# Designing a nanobody against an AlpA family regulator

The target was an AlpA family phage regulatory protein from Janthinobacterium sp. FT14W, and the binder a 120-residue nanobody.

Target sequence: MENKRMFKQKRHISTQTDYQSDELIFPQNETKKTTMPKHFQELIDAARENPNRGVLRAHPAAKKAGYAISTLWRDVKAGVFVKPIQISVRSVAWIEIEIDAILAAKTLMSRTNQKIDMKQFVELLSAPITHSDID

Starting nanobody: QVQLQESGGGSVQAGGSLRLSCVASGSISDNFFLDWYRQAPGKQRELVAGINILDFTNYGDFVKGRFTISRDNAKNTVYLQMDSLKPEDTAVYYCAAHDSDDDDIDDAYWGHGTQVTVSS

A model of the two together, with the target as the first chain:
């Protein structure tokens, strides 16, 4: 019984002319499917793999981010800052490591003069964990 | 200083509907939840529904899908649509505002309440 669980990570390669080689073996497809630059994707991966899931309430979260409270909520609403989780009937809190990842991304953008789609960064950062990583 | 003004209460027959409104004014932080509570005579005040600026919502168990809270952030107004009303929903309904980081209900701001009366 062959292992049919082949990762075709390499299939999503570039270039319209590459089909002949890639359809046979195509490892590059997976690297070409990401729209997030490598260093930013690494920030996402590190945060999602980090087991330290401590939380901060809104005022400490805003302080850590360097935000006024109104800025925190405005950016959450705009999708450029992570949404909080509900920790009780009357309260929400932010996962600290996710705040750290956003700050690292903003640092990288500023220091390298790059721009990324922060809505996409936040979406990838806070995406649900699926069973695909288990299988 | 936060001021809360409820409106929309009144009398209705069982099975009917009412829509309550609460306008908040003053120094409202974006970190506030706006809630509806109710209190029937001789009973403790109980949560009906709450909503924050991101539309995170919660409901008291007795609501069972009959009530819907919503918010107009531009007007600092929350609404409570109450459908399929029952006589046991008869109460004074209060609007409340509280800082999400402050777990002490005694620190909430309260409106004066609006009477809802549901006849059999």
């Amino acid at each position: 019984m062959e292992n049919k669980r082949m990762f075709k990570q390499k299939r999503h390669i570039s270039t319209q002319t590459d089909y002949q080689s890639d359809e046979l073996i195509f490892p590059q497809n997976e690297t070409k499917k990401t729209t997030m630059p490598k260093h930013f994707q690494e920030l996402i991966d590190a945060a999602r793999e980090n087991p330290n899931r401590g939380v901060l309430r809104a005022h400490p979260a805003a302080k850590k981010a360097g935000y006024a409270i109104s800025t925190l909520w405005r950016d959450v609403k705009a999708g450029v800052f992570v949404k909080p989780i509900q920790i009780s009937v009357r309260s929400v809190a932010w996962i600290e490591i996710e705040i750290d990842a956003i700050l690292a991304a903003k640092t990288l953008m500023s220091r390298t003069n790059q721009k990324i789609d922060m809505k996409q960064f936040v979406e990838l950062l806070s995406a649900p964990i699926t069973h695909s990583d288990i299988d | 200083q936060v001021q809360l003004q409820e409106s929309g209460g009144g009398s209705v027959q069982a099975g009917g509907s009412l829509r309550l409104s609460c306008v908040a004014s003053g120094s409202i932080s974006d970190n506030f939840f706006l809630d509806w509570y109710r209190q029937a005579p001789g009973k403790q005040r109980e949560l009906v529904a709450g909503i924050n600026i991101l539309d995170f919502t919660n409901y008291g168990d007795f609501v069972k899908g009959r009530f819907t809270i919503s918010r107009d952030n531009a007007k600092n107004t929350v609404y409570l649509q109450m459908d399929s009303l029952k006589p046991e929903d008869t109460a004074v309904y209060y609007c409340a505002a509280h800082d999400s980081d402050d777990d002490d209900i005694d620190d909430a701001y309260w409106g004066h309440g609006t009477q809802v009366t549901v006849s059999s």

The site included a helical face of the target carrying Trp73, Val76 and Lys77, a patch from Arg57 to His59, and a loop holding Val89 and Arg90. Numbering is sequential along each chain, with no antibody scheme applied.

All structures and binding effects here are model predictions, and experiments might show otherwise. Each round mutated the parent, meaning the best design so far.

## Polar side chains of the CDR loops

Round 1 made Asn31Leu in CDR1 and His98Tyr in CDR3. The original residues hydrogen-bonded to target Trp73 and Arg90, respectively. The variant ranked lower than the starting design. It had no reliable pose, so neither mutation could be singled out.

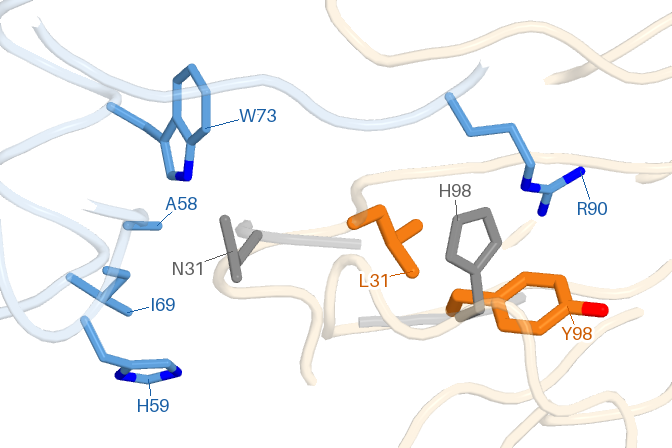
Asn31Leu and His98Tyr near target Trp73 and Arg90, with old side chains gray, new ones orange and target residues blue. Throughout, dashed lines are the polar contacts of just the one model drawn; the text counts only contacts that most of the models share.

Round 2 tried Asp99His and Asp101Phe in CDR3. Asp99 only grazed target His59, whereas Asp101 lay against target Arg57, Ala58 and His59, hydrogen-bonding to backbone and histidine. The modelled interaction got weaker, and placement became uncertain. A phenyl ring cannot accept those hydrogen bonds, which may have contributed.

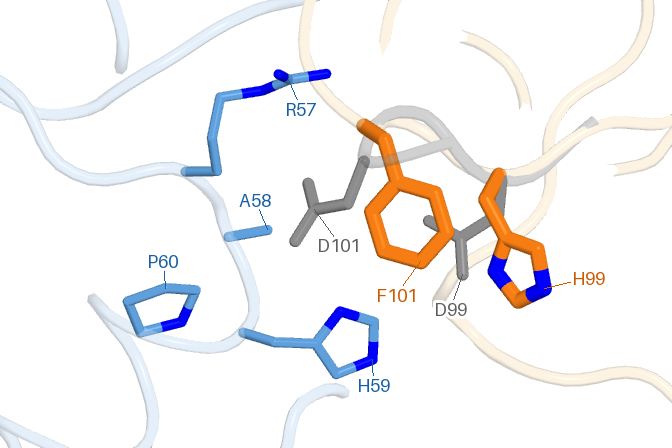
Asp99His and Asp101Phe, overlaid on the parent's pose, beside target Arg57, Ala58 and His59.

Round 3 combined Asn58Gly in CDR2 with Asp102Gly in CDR3. Asn58 bonded to the backbone of target Val89, while Asp102 brushed target Arg57. This pair ranked lower, again without a dependable pose. Glycines may have both removed a contact and loosened the loops.

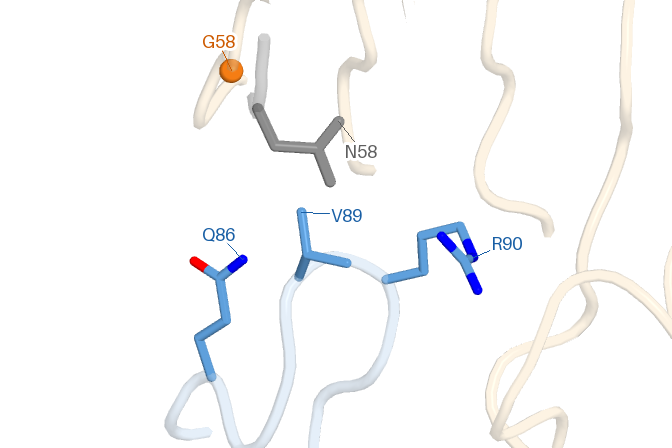
Asn58Gly with target Gln86, Val89 and Arg90.

## CDR3 beside target His59 and Arg90

Round 4 introduced Ile53Pro in CDR2, where isoleucine rested on target Trp73, and His98Arg, where histidine bonded to target Arg90. The modelled interaction got stronger, and this became the parent. Pro53 kept the tryptophan contact. Arg98 reached the backbone of Arg90 despite their like charges, and binder Asp99 took over from Asp101 in bonding to the target His59 side chain. A stiffer CDR2 or the new backbone bond could have helped.

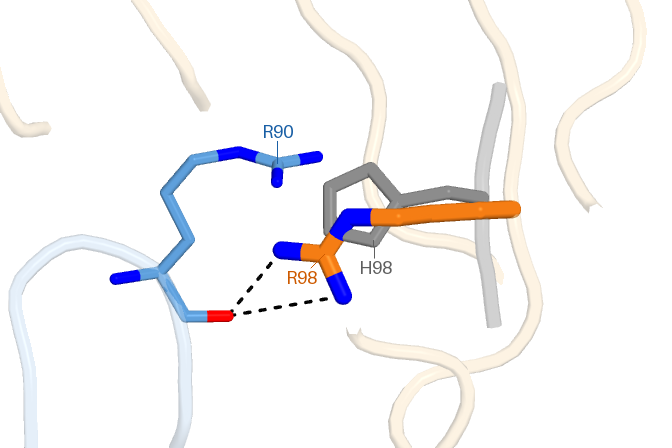
His98Arg beside target Arg90.

Round 5 tested Asp99Thr alone, replacing that new partner of target His59. The design ranked far lower. The pose shifted, Thr99 only skimmed target Ile69 and Trp73, and binder Arg98 lost its hold on target Arg90. The carboxylate's bond to histidine probably helped to position CDR3.

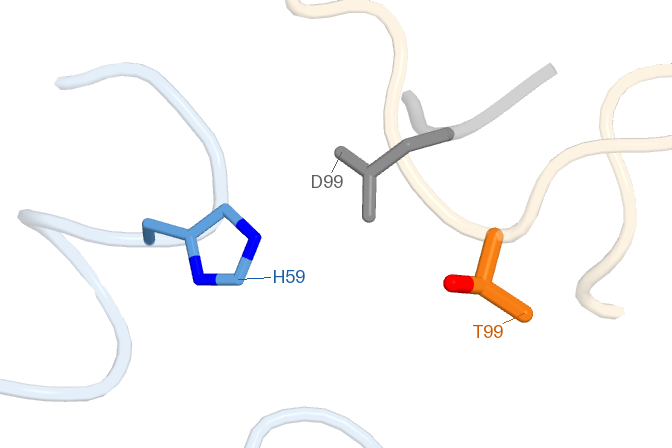
Asp99Thr beside target His59.

Round 6 paired Arg98Gln with Ser100Asp. Arg98 bonded to the backbone of target Arg90, and the backbone of Ser100 to target Arg57. The modelled interaction became much weaker. In a shifted pose, Gln98 scarcely reached Arg90, Asp100 found no lasting partner, and binder Asp99 lost its bond to target His59. These neighbouring CDR3 contacts seemed to depend on one another.

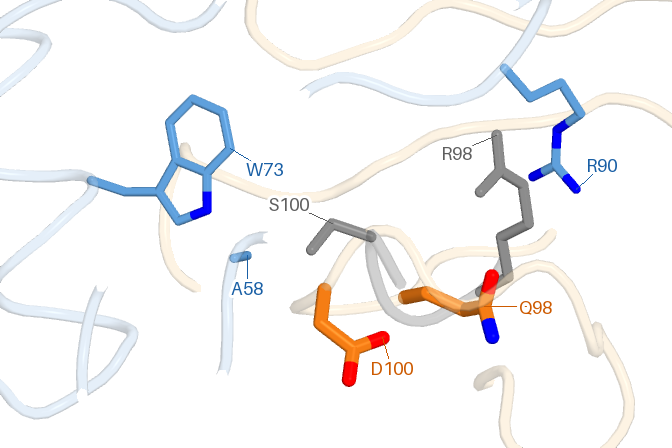
Arg98Gln and Ser100Asp with target Ala58, Trp73 and Arg90.

Round 7 made Phe33Ile in CDR1 and Asp101Arg. Phe33 lay against target Trp73 and Val92, while Asp101 now added a salt bridge with target Arg57 to its backbone bonds. The ranking fell sharply, and no trustworthy pose emerged. Reversing the charge beside Arg57 was a plausible cause, though the lost ring may also have mattered.

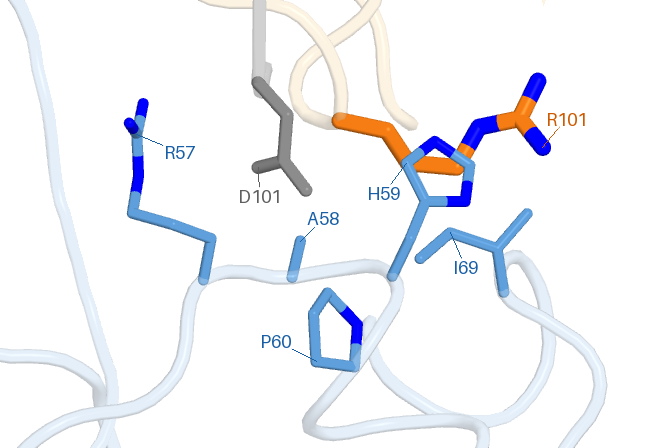
Asp101Arg, overlaid on the parent's pose, near target Arg57, Ala58 and His59.

## Around target Trp73

Round 8 brought Asn31Asp and Leu54Ala. Asn31 touched target Ile69 and bonded to Trp73; Leu54, in CDR2, covered target Trp73, Val76, Lys77 and Pro84. The variant ranked higher and became the parent. Asp31 kept only Ile69, while Ala54 retained all but Pro84. Binder Asn52 gained contact with Trp73, and Phe56 with target Val76 and Lys83. The smaller alanine may have let CDR2 settle closer, although its effect was not isolated.

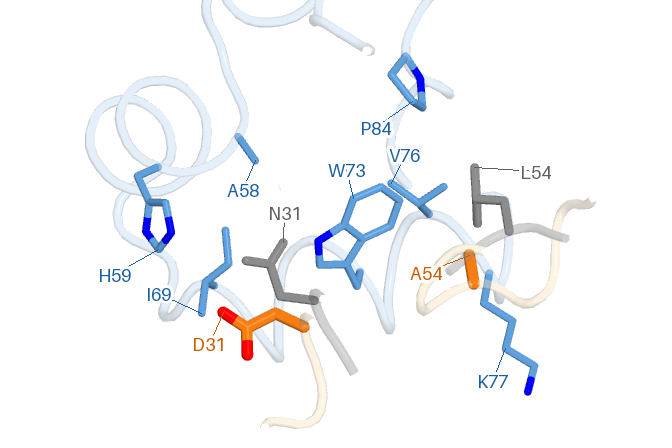
Asn31Asp and Leu54Ala with target Ile69, Trp73, Val76, Lys77 and Pro84.

Round 9 tried Phe33Leu and Asp99Asn, altering the ring against target Trp73 and the acid bonded to target His59. A weaker modelled interaction followed. Both replacements made only glancing contact with those partners, and binder Asp101 lost its salt bridge to target Arg57. Even these conservative mutations apparently gave up useful ring surface, charge, or both.

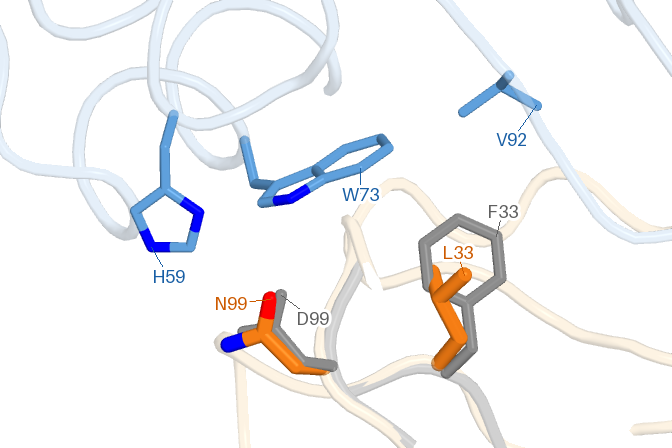
Phe33Leu and Asp99Asn near target His59, Trp73 and Val92.

Round 10 tested Asn52Thr, at a CDR2 position touching target Trp73. The ranking was essentially unchanged, so the parent stayed. Thr52 held the same contact, suggesting that either small polar residue fitted. Contacts gained elsewhere, with target Ser70, Val89 and Val92, brought no clear benefit.

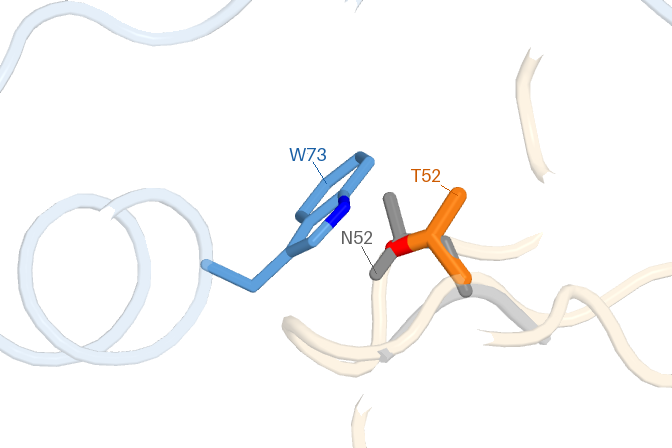
Asn52Thr against target Trp73.

Round 11 made Phe56Ile in CDR2, where the ring met target Val76 and Lys83. The modelled interaction got stronger, and the mutation was kept. Ile56 touched only Lys83, while binder Phe33 regained target Val92 and binder Asn58 its backbone bond to target Val89. A compact side chain perhaps fitted better, but the same contacts had appeared in round 10, so they did not explain the gain.

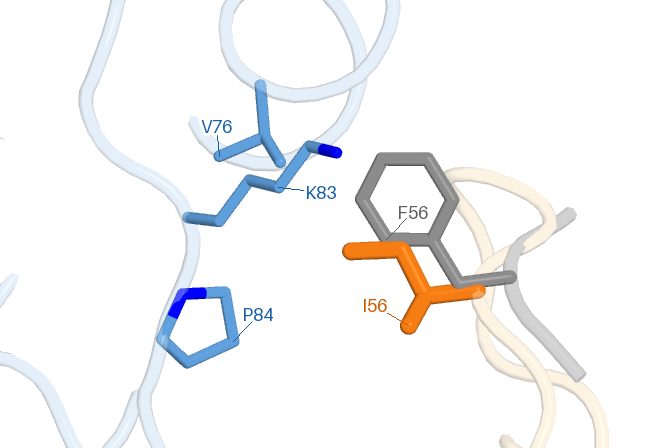
Phe56Ile with target Val76, Lys83 and Pro84.

Round 12 combined Asp30Tyr in CDR1 with Ser100Val. Asp30 had no persistent partner, and the backbone of Ser100 bonded to target Arg57. The pair ranked much lower. Both new residues reached target Trp73, but binder Phe33 lost it, and the bonds from binder Asn58 and Asp99 disappeared. Added bulk probably displaced more useful contacts.

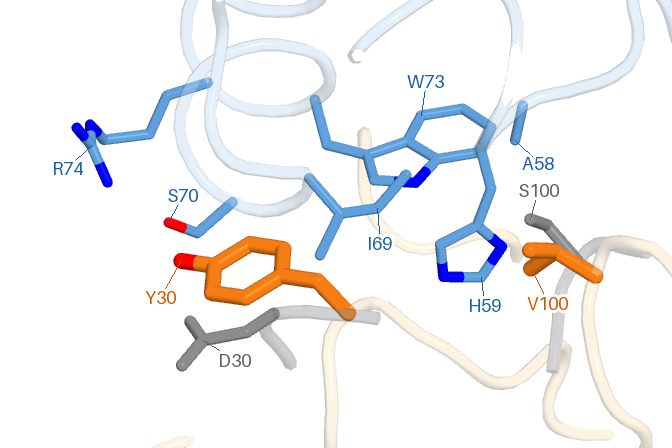
Asp30Tyr and Ser100Val near target His59, Ser70 and Trp73.

Round 13 revisited Asn52Thr, beside target Trp73, together with Ala108Ser at a CDR3 position lacking any regular contact. This design ranked higher, and both mutations were carried forward. Thr52 stayed on Trp73, and Ser108 hydrogen-bonded to target Arg90. Since Asn52Thr alone had been neutral, the new hydroxyl was the likelier contributor, though that earlier test used a different parent.

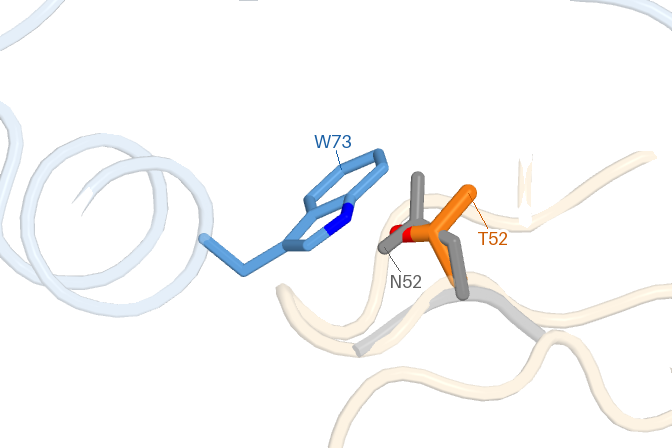
Asn52Thr beside target Trp73.

Round 14 tried Thr52Leu and Ala54Gly. Both old residues touched target Trp73, and Ala54 also met target Val76 and Lys77. The modelled interaction weakened greatly. The pose moved, with Leu52 extending to target Ile13 and Val92 while Gly54 hardly met the helix. Leucine may have been too large, or the alanine methyl needed for packing.

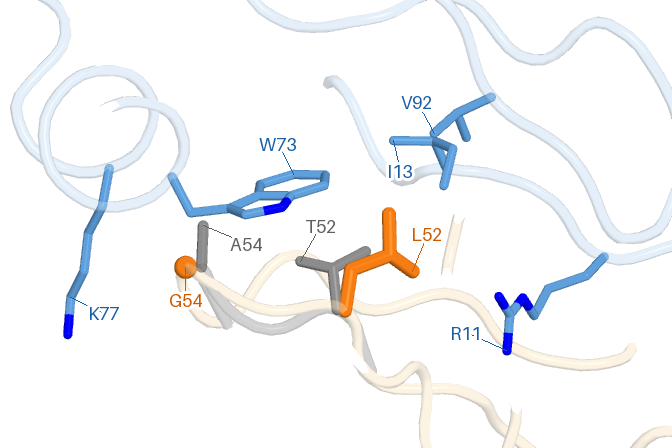
Thr52Leu and Ala54Gly, with the parent overlaid on the new pose, near target Ile13, Trp73, Lys77 and Val92.

## Facing target Arg57 and Arg90

Round 15 made Asp99Val and Asp101Tyr. Asp99 bonded to target His59, while Asp101 paired with target Arg57 and bonded to the adjoining backbone. The variant ranked far below its parent. The binder shifted, leaving Val99 without a stable contact and Tyr101 merely resting on His59. As before, this patch seemed to favor carboxylates.

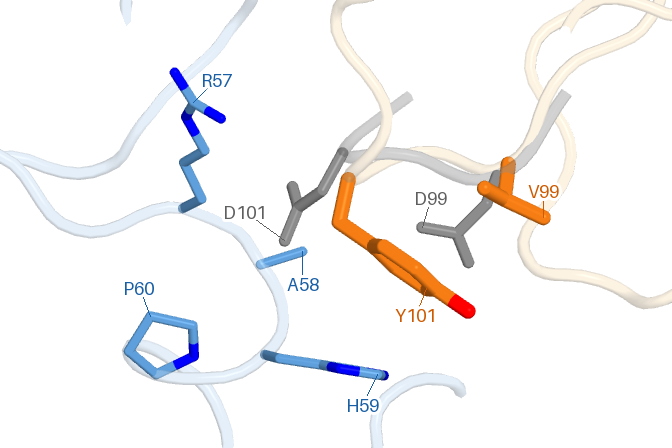
Asp99Val and Asp101Tyr near target Arg57, Ala58 and His59.

Round 16 paired Asn58Met with Arg98Glu. Asn58 touched target Gln86 and bonded to the backbone of Val89; Arg98 bonded to that of target Arg90. The modelled interaction got weaker. Met58 lay against Gln86 and Arg90, and Glu98 formed a salt bridge with Arg90, but both backbone bonds vanished, as did the bridge from binder Asp101 to target Arg57. The new charge pair apparently could not offset those losses.

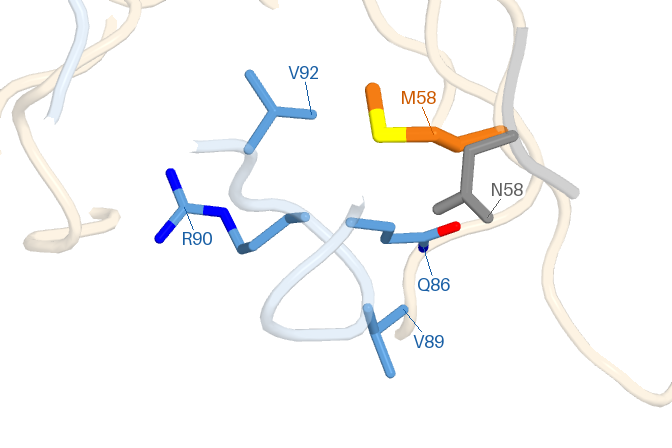
Asn58Met with target Gln86, Val89, Arg90 and Val92.

Round 17 tested Arg98Tyr and Ser108His, replacing residues that each hydrogen-bonded to target Arg90. The result ranked lower. Tyr98 made little contact, His108 nothing lasting, and binder Asp103 lost its backbone bond to Arg90. The rings probably could not reproduce the earlier bonding geometry.

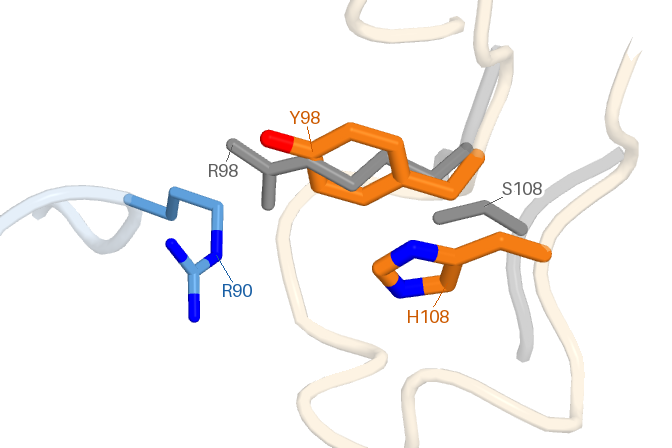
Arg98Tyr and Ser108His beside target Arg90.

## The assembled interface

The best design came from round 13, ranked far above the start and had a confidently predicted interface. It carried Asn31Asp, Asn52Thr, Ile53Pro, Leu54Ala, Phe56Ile, His98Arg and Ala108Ser.

Final nanobody: QVQLQESGGGSVQAGGSLRLSCVASGSISDDFFLDWYRQAPGKQRELVAGITPADITNYGDFVKGRFTISRDNAKNTVYLQMDSLKPEDTAVYYCAARDSDDDDIDDSYWGHGTQVTVSS

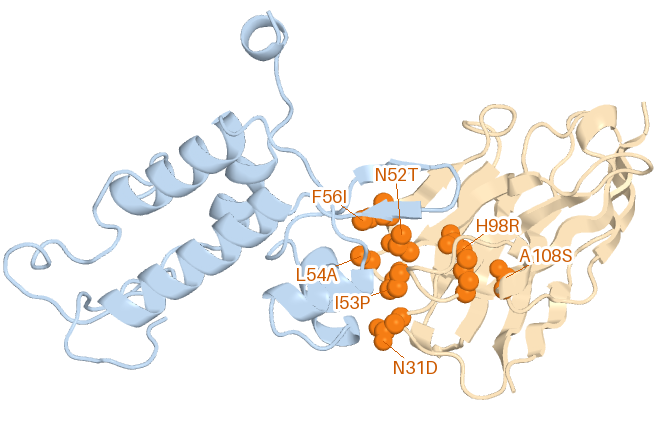
The final complex, target pale blue and binder pale orange, with mutated side chains as orange spheres.

The predictions favored acids facing target Arg57 and His59, supplied by binder Asp99, Asp101 and Asp103. Evidence was most direct for Asp99, the only one replaced alone.

Around target Trp73, they favored an aromatic ring at binder position 33 and compact residues at 52 to 54, with isoleucine at 56 against target Lys83 and Pro84. At target Val89 and Arg90, they favored hydrogen bonds from binder Asn58, Arg98 and Ser108.

The predictions disfavored removing the acids at binder positions 99 and 101, crowding target Trp73, placing glycine at contacting CDR2 positions, and trading backbone bonds for a charge match with target Arg90. Most of these warnings came from paired mutations, so they applied less surely to any single residue.